Substitutions in a minibinder against a TraR/DksA family regulator

The target is a TraR/DksA family transcriptional regulator from Desulfuromonadales.

Target sequence: MENTIREKLRKRLLISREDLLAEVREQVSEAAELRDEGSADVADAGLTDDLREKLHLMSERQRERIFSIDAALEKLDAGTYGLCAECEEPIDVHRLEAWPEARLCVACKQEQEQREKARRGPGQGTL

Starting binder sequence: SKSKAKEMFEEIAEELEERGLKALSAMVKYFKDNPEEYKSLETLVSDMEHAFEAAEKLGEIYDAEDLEGIPKTPRDLAKMLWEAYQKAQQ

Predicted structure:
Amino acid sequence: MENTIREKLRKRLLISREDLLAEVREQVSEAAELRDEGSADVADAGLTDDLREKLHLMSERQRERIFSIDAALEKLDAGTYGLCAECEEPIDVHRLEAWPEARLCVACKQEQEQREKARRGPGQGTL
Amino acid sequence: SKSKAKEMFEEIAEELEERGLKALSAMVKYFKDNPEEYKSLETLVSDMEHAFEAAEKLGEIYDAEDLEGIPKTPRDLAKMLWEAYQKAQQ
């Protein structure tokens, strides 16, 4: 992978990360305003433990996305970015340009999906 | 034919890129070059969903009126590509 493309993808990952964190911050701020009708009071009032727990209650999707972004950034720093986490073959650049956080090639992603369907099927609800 | 389906996909990718939708264009180009890697529509839908999210995070604005004939949702775009490729194999 060319350094120019790698740095472009790094910048995109950093932007996506900041946008996600800003989205979470705005969600928390809006929740605080709805609970406390005065926004100025929120700024100086001791935020309750309830608000801190709401920060920890990021949606499952938001947590998965931040984890995937951070894993991709770690791989960029380590020089292993763009290798499939299962088979270690290069992930196509167009796939990474469409989805910089991609960890698996298409073949391995499909195998994981098939394994997840099989494990959730008839065996999980049986005693 | 497969070559006609790939020409259609290239035209879609070029239009998306002209409109600044680079993540979507990259996803269409990937499918154009590797359609046989997708064993199910669901995997293509999942990948397309990630491409739409990437475009949104980059501020790449999707102007629906200027993209007549190109679906506006990840599922519909994935389905359009998938069905065109499946027909081309007949």

All structures and outcomes here are computed predictions, and none has been measured in the laboratory.

Design 1. Consider L58N, in binder helix 3, where leucine rests against target Arg12. Relative to the starting design, predicted affinity is essentially unchanged. Asparagine keeps the same contact, suggesting that it does not require a hydrophobic side chain. The starting design is retained.

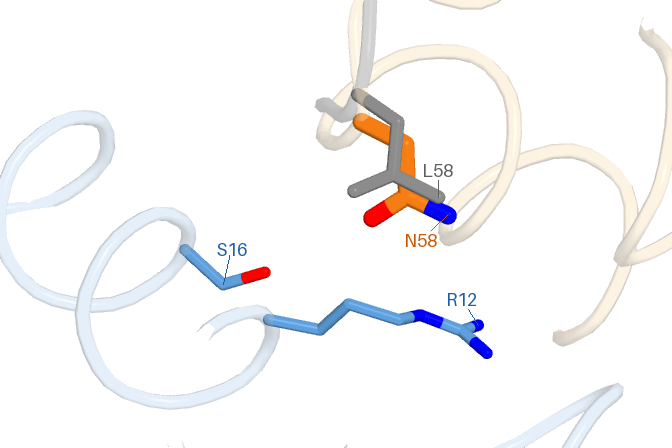
L58N near target Arg12 and Ser16, with the old side chain in gray, the new one in orange and target residues in blue. These views use one predicted model apiece and draw its polar contacts as dashes; the text counts only contacts that most of the models share.

Design 2. Y30F removes a hydroxyl from a helix 2 ring that lies against target Asp92, His94, Arg95 and Val106. In the modelled complex, the variant binds more favorably than the starting design. Phenylalanine keeps the same neighbors, so the site may prefer a ring with no polar group to bury. Binder Lys57 also loses an unfavorable approach to target Arg65. Y30F is carried forward.

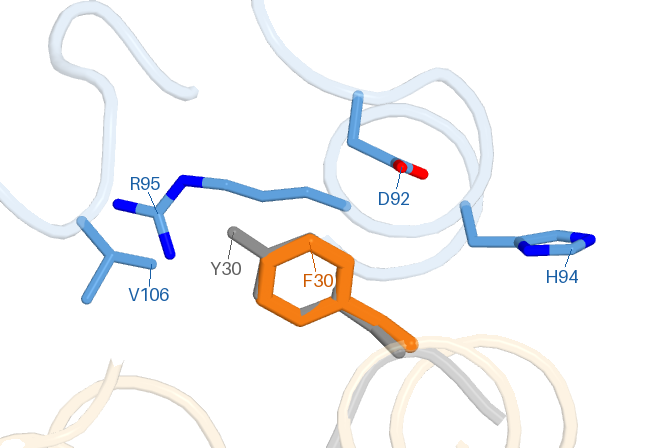
Y30F beside target Asp92, His94, Arg95 and Val106.

Design 3. Y38I replaces a binder loop tyrosine that contacts target Val106. The variant is predicted to bind far less avidly than the best design so far, and no reliable binding arrangement emerges. A shorter, branched side chain may be unable to support the loop as the ring does. Tyr38 stays.

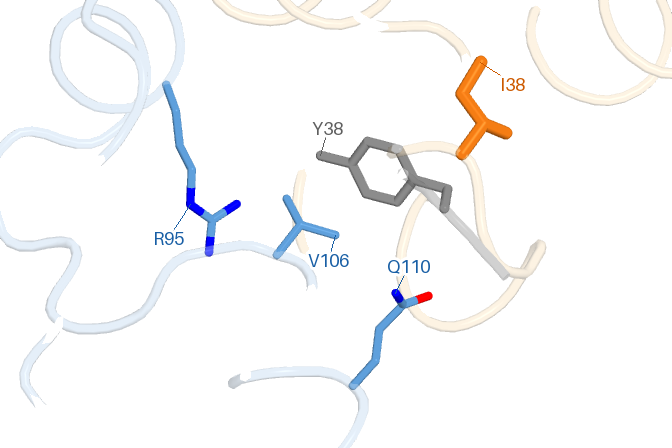
Y38I laid onto the earlier design's pose, with target Arg95, Val106 and Gln110.

Design 4. F30R+T43I+A51E changes the ring beside target Arg95 and two helix 3 residues: Thr43, which hydrogen-bonds to target Gln110 and Glu113, and Ala51, which grazes target Ala98. Compared with the best design so far, this binder shows a large predicted loss of affinity. Its placement is uncertain. Arginine could repel target Arg95, isoleucine cannot make threonine's hydrogen bonds, and glutamate may crowd the interface, but these effects cannot be separated. None is kept.

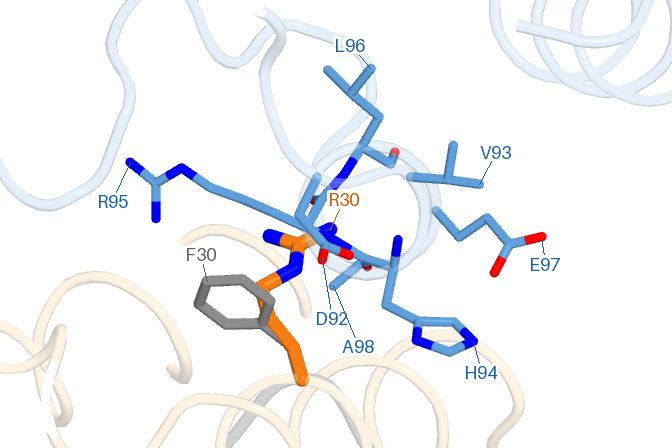
F30R laid onto the earlier design's pose, with target residues Asp92 through Ala98.

Design 5. Y38W puts a larger ring at the loop position touching target Val106. If it is made, binding is expected to be much poorer than for the best design so far. The model finds no dependable docking. Since isoleucine also fares badly, the position probably needs tyrosine's particular shape or its hydroxyl, and Tyr38 remains.

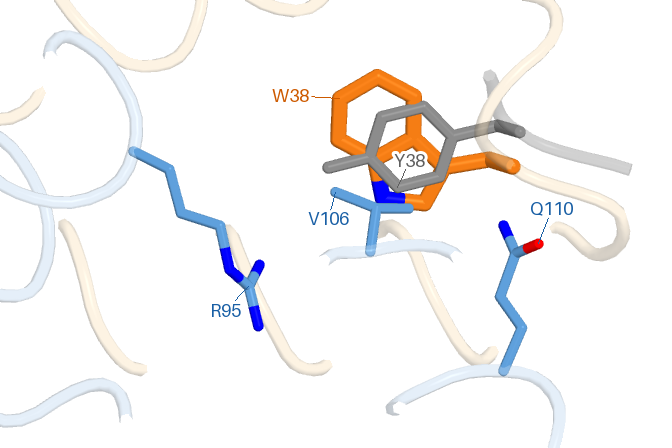
Y38W near target Arg95, Val106 and Gln110.

Design 6. F30Y+H50D+K57E restores the hydroxyl at position 30 and makes two helix 3 positions acidic. Binder His50 lies against target Trp99, and Lys57 forms a salt bridge with target Glu23. Predicted affinity is far lower than for the best design so far. Tyr30 keeps the ring's contacts, while Asp50 still touches Trp99 and gains salt bridges to target Arg61 and Lys109. Binder Ser46 adds a hydrogen bond to target Glu113. Glu57, however, loses the salt bridge and only brushes target Leu20. That loss and the returning hydroxyl may outweigh the gains, though their shares are unknown. The set is dropped.

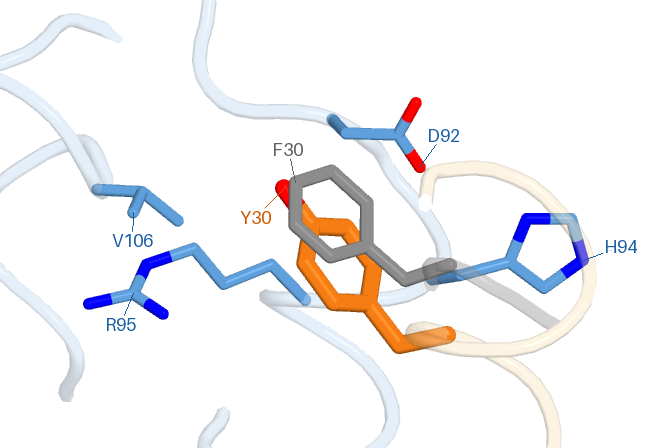
F30Y among target Asp92, His94, Arg95 and Val106.

Design 7. Consider N34K, at a binder loop residue in faint contact with target Asp92. Relative to the best design so far, computed affinity is neither raised nor lowered. Lysine forms a salt bridge with Asp92, but binder Lys57 again approaches the like charge of target Arg65. The two may offset each other, or the new pair may be worth little in competition with water. Asn34 is retained.

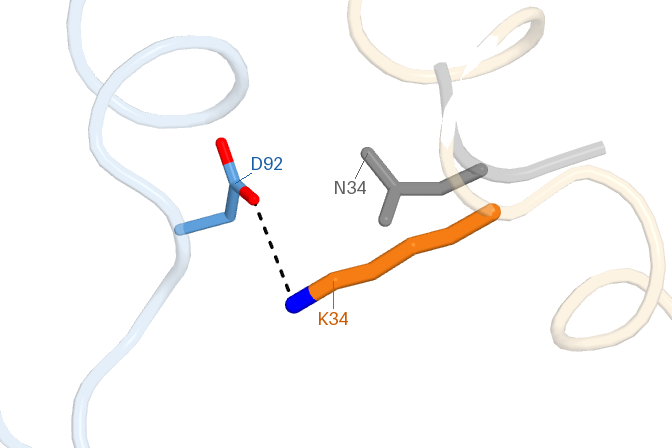
N34K next to target Asp92.

Design 8. D47H replaces a helix 3 aspartate that forms salt bridges with target Arg95 and Lys109. The variant is modelled to bind far less favorably than the best design so far, and it cannot be placed with confidence. Histidine is bulkier and lacks the negative charge, so it probably leaves these basic residues without a partner. Asp47 stays.

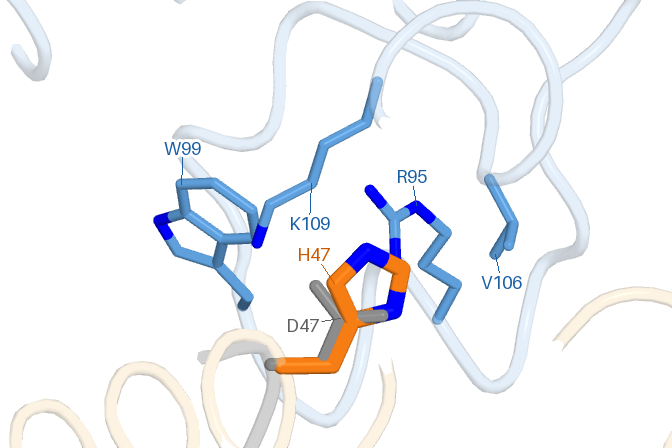
D47H laid onto the earlier design's pose, with target Arg95, Trp99, Val106 and Lys109.

Design 9. M27V+E37S+H50W alters three contacts. Binder Met27, in helix 2, meets target Ala98; loop residue Glu37 touches target Val106 and has a backbone hydrogen bond with target Gln110; and His50 adjoins target Trp99. The variant is expected to bind much less avidly than the best design so far. No trustworthy complex results. Valine and serine could leave gaps and tryptophan could clash, but no one substitution can be blamed. All are discarded.

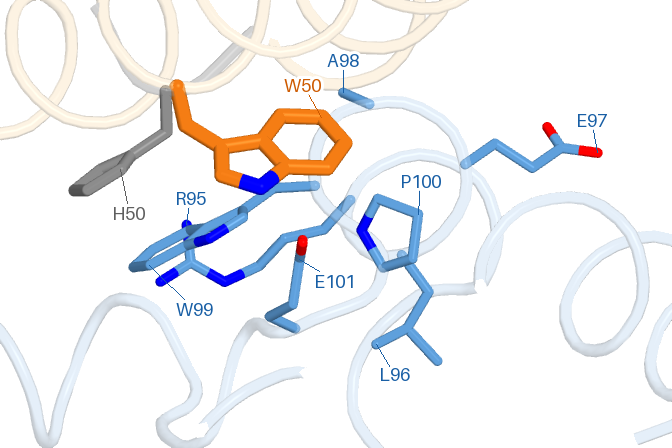
H50W laid onto the earlier design's pose, with target residues Arg95 through Glu101.

Design 10. K57R keeps the positive charge at the helix 3 position paired with target Glu23. Compared with the best design so far, this binder shows a predicted gain in affinity. Arginine lies against target Ser16, perhaps helped by its longer reach and flat guanidinium group. Yet this model lacks the Glu23 salt bridge and puts it near the like charge of target Arg65, so the contacts do not fully explain the gain. K57R is carried forward.

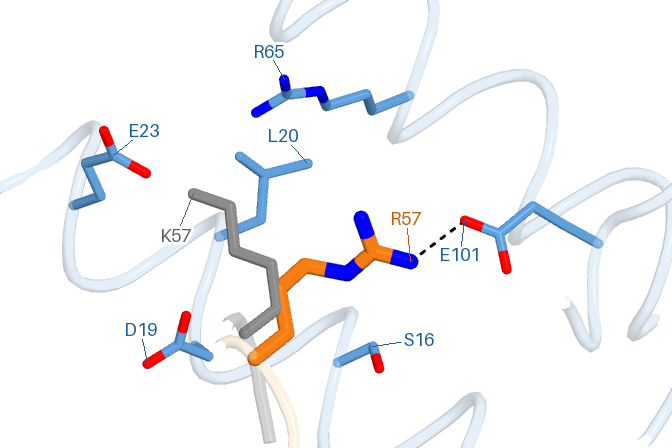
K57R with target Ser16, Asp19, Leu20, Glu23, Arg65 and Glu101.

Design 11. E36G removes a binder loop side chain that has no lasting contact with the target. If it is made, predicted binding is comparable to that of the best design so far. Glycine makes no steady contact either, and the loop apparently tolerates the added flexibility. Glu36 is left in place.

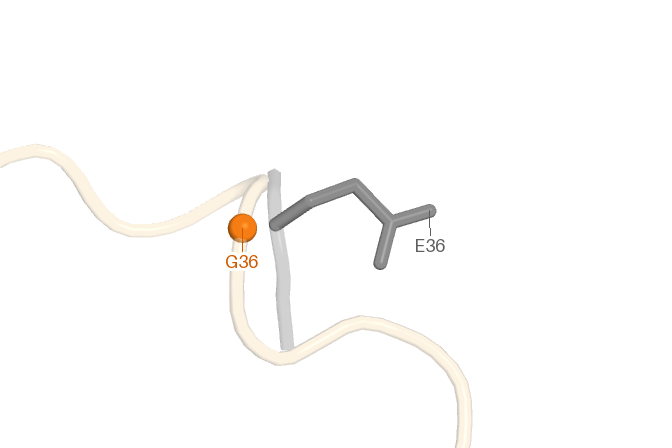
E36G, with no target residue close enough to be drawn.

Design 12. K22T+A23D+A51F changes three lightly engaged binder residues. In helix 2, Lys22 skims target Arg12 and Ala23 skims target Glu97 and Ala98, while Ala51 also sits at the edge of Ala98. Computed affinity is far lower than for the best design so far, and the binder's position is unresolved. Aspartate may repel target Glu97 and phenylalanine may not fit, although neither is tested alone. The set is not adopted.

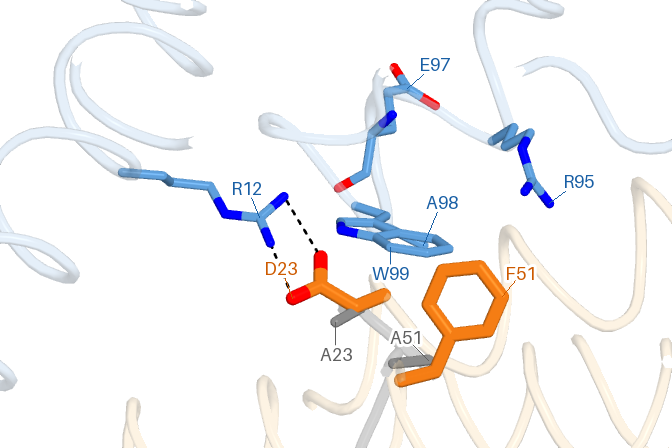
A23D and A51F near target Arg12, Arg95, Glu97, Ala98 and Trp99.

Design 13. Consider A23M, which lengthens the small side chain near target Glu97 and Ala98. Relative to the best design so far, predicted affinity is about the same. Methionine reaches target Arg12, Ala98 and Pro100, so there is room for it, but the extra contact may only repay the cost of ordering a flexible side chain. The best design so far is unchanged.

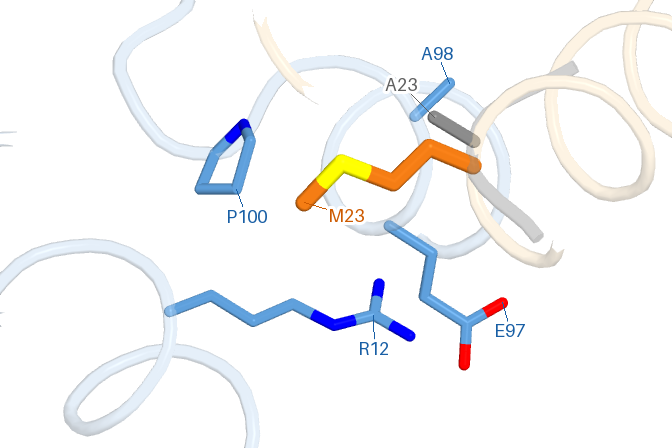
A23M with target Arg12, Glu97, Ala98 and Pro100.

Design 14. In M8F+A23M+L58N, binder Met8 lies in helix 1 without steady target contact, Ala23 grazes target Glu97 and Ala98, and Leu58 now touches target Arg12 and Ile15. In the modelled complex, the variant binds more favorably than the best design so far. Phe8 remains off the interface, and Met23 again meets target Arg12, Ala98 and Pro100. Asn58 keeps leucine's contacts and adds hydrogen bonds to target Ser16 and the Arg12 backbone. A23M and L58N were each neutral alone, the latter in the starting design. They may cooperate around Arg12, or Phe8 may act through the binder's fold, so the credit belongs to the set. All three are carried forward.

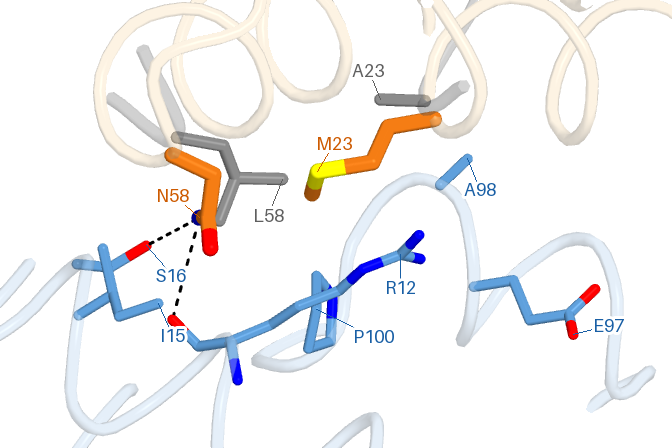
L58N and A23M with target Arg12, Ile15, Ser16, Glu97, Ala98 and Pro100.

Design 15. D33N neutralizes a helix 2 residue that just reaches target His94. The variant is predicted to bind about as well as the best design so far. Asparagine's contact is equally faint, suggesting that charge matters little here. Binder Asn34 gains a hydrogen bond to target Asp92 with no evident benefit, and Asp33 stays.

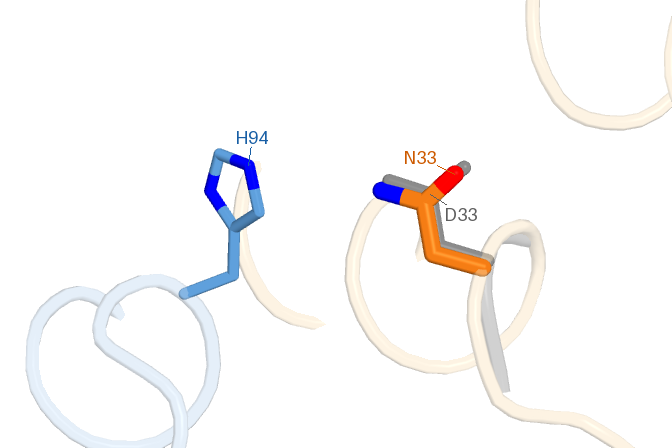
D33N beside target His94.

Design 16. R75L replaces a helix 4 arginine that has no persistent target contact. Compared with the best design so far, this binder shows no appreciable change in predicted affinity. Leucine is likewise unengaged, which probably explains the result. Binder Asn34 hydrogen-bonds to target Asp92 and binder Glu42 pairs with target Lys117, without a net gain. Arg75 is retained.

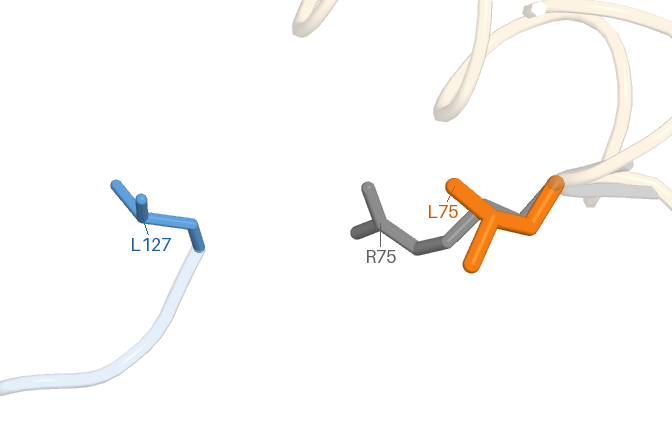
R75L with target Leu127.

The best design overall is design 14, which carries M8F+A23M+Y30F+K57R+L58N and is predicted to bind far better than the starting binder. Its interface is modelled with confidence.

Final binder sequence: SKSKAKEFFEEIAEELEERGLKMLSAMVKFFKDNPEEYKSLETLVSDMEHAFEAAERNGEIYDAEDLEGIPKTPRDLAKMLWEAYQKAQQ

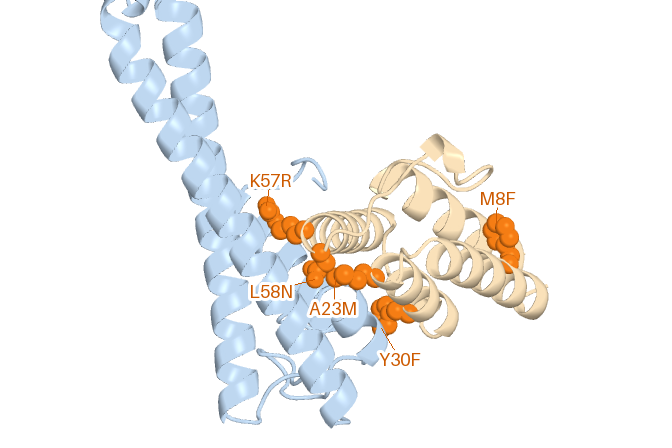
The final complex, with the target in pale blue, the binder in pale orange and the side chains that differ from the start as orange spheres.

For this target, the predictions favor phenylalanine at binder position 30, against target Asp92, His94, Arg95 and Val106. They also favor tyrosine at 38, beside target Val106, and a negative charge at 47, between target Arg95 and Lys109. Binder Thr43 hydrogen-bonding to target Gln110 and Glu113, His50 against target Trp99, and Met27 against target Ala98 all persist in the final interface, though these were changed only in groups.

Along the target's first helix, the predictions favor arginine at binder position 57, which in the final model lies along target Ser16, Asp19 and Leu20 and forms salt bridges with Asp19 and Glu23. Methionine at 23 and a hydrogen-bonding asparagine at 58, both near target Arg12, are favored as a set with Phe8.

The models argue against isoleucine or tryptophan at binder position 38 and against replacing Asp47 with histidine. More tentatively, they discourage a positive charge at 30, acidic residues at 23 or 57, and larger side chains at 51. The substitutions tried at 33, 34, 36 and 75 make little predicted difference, even when they add a salt bridge.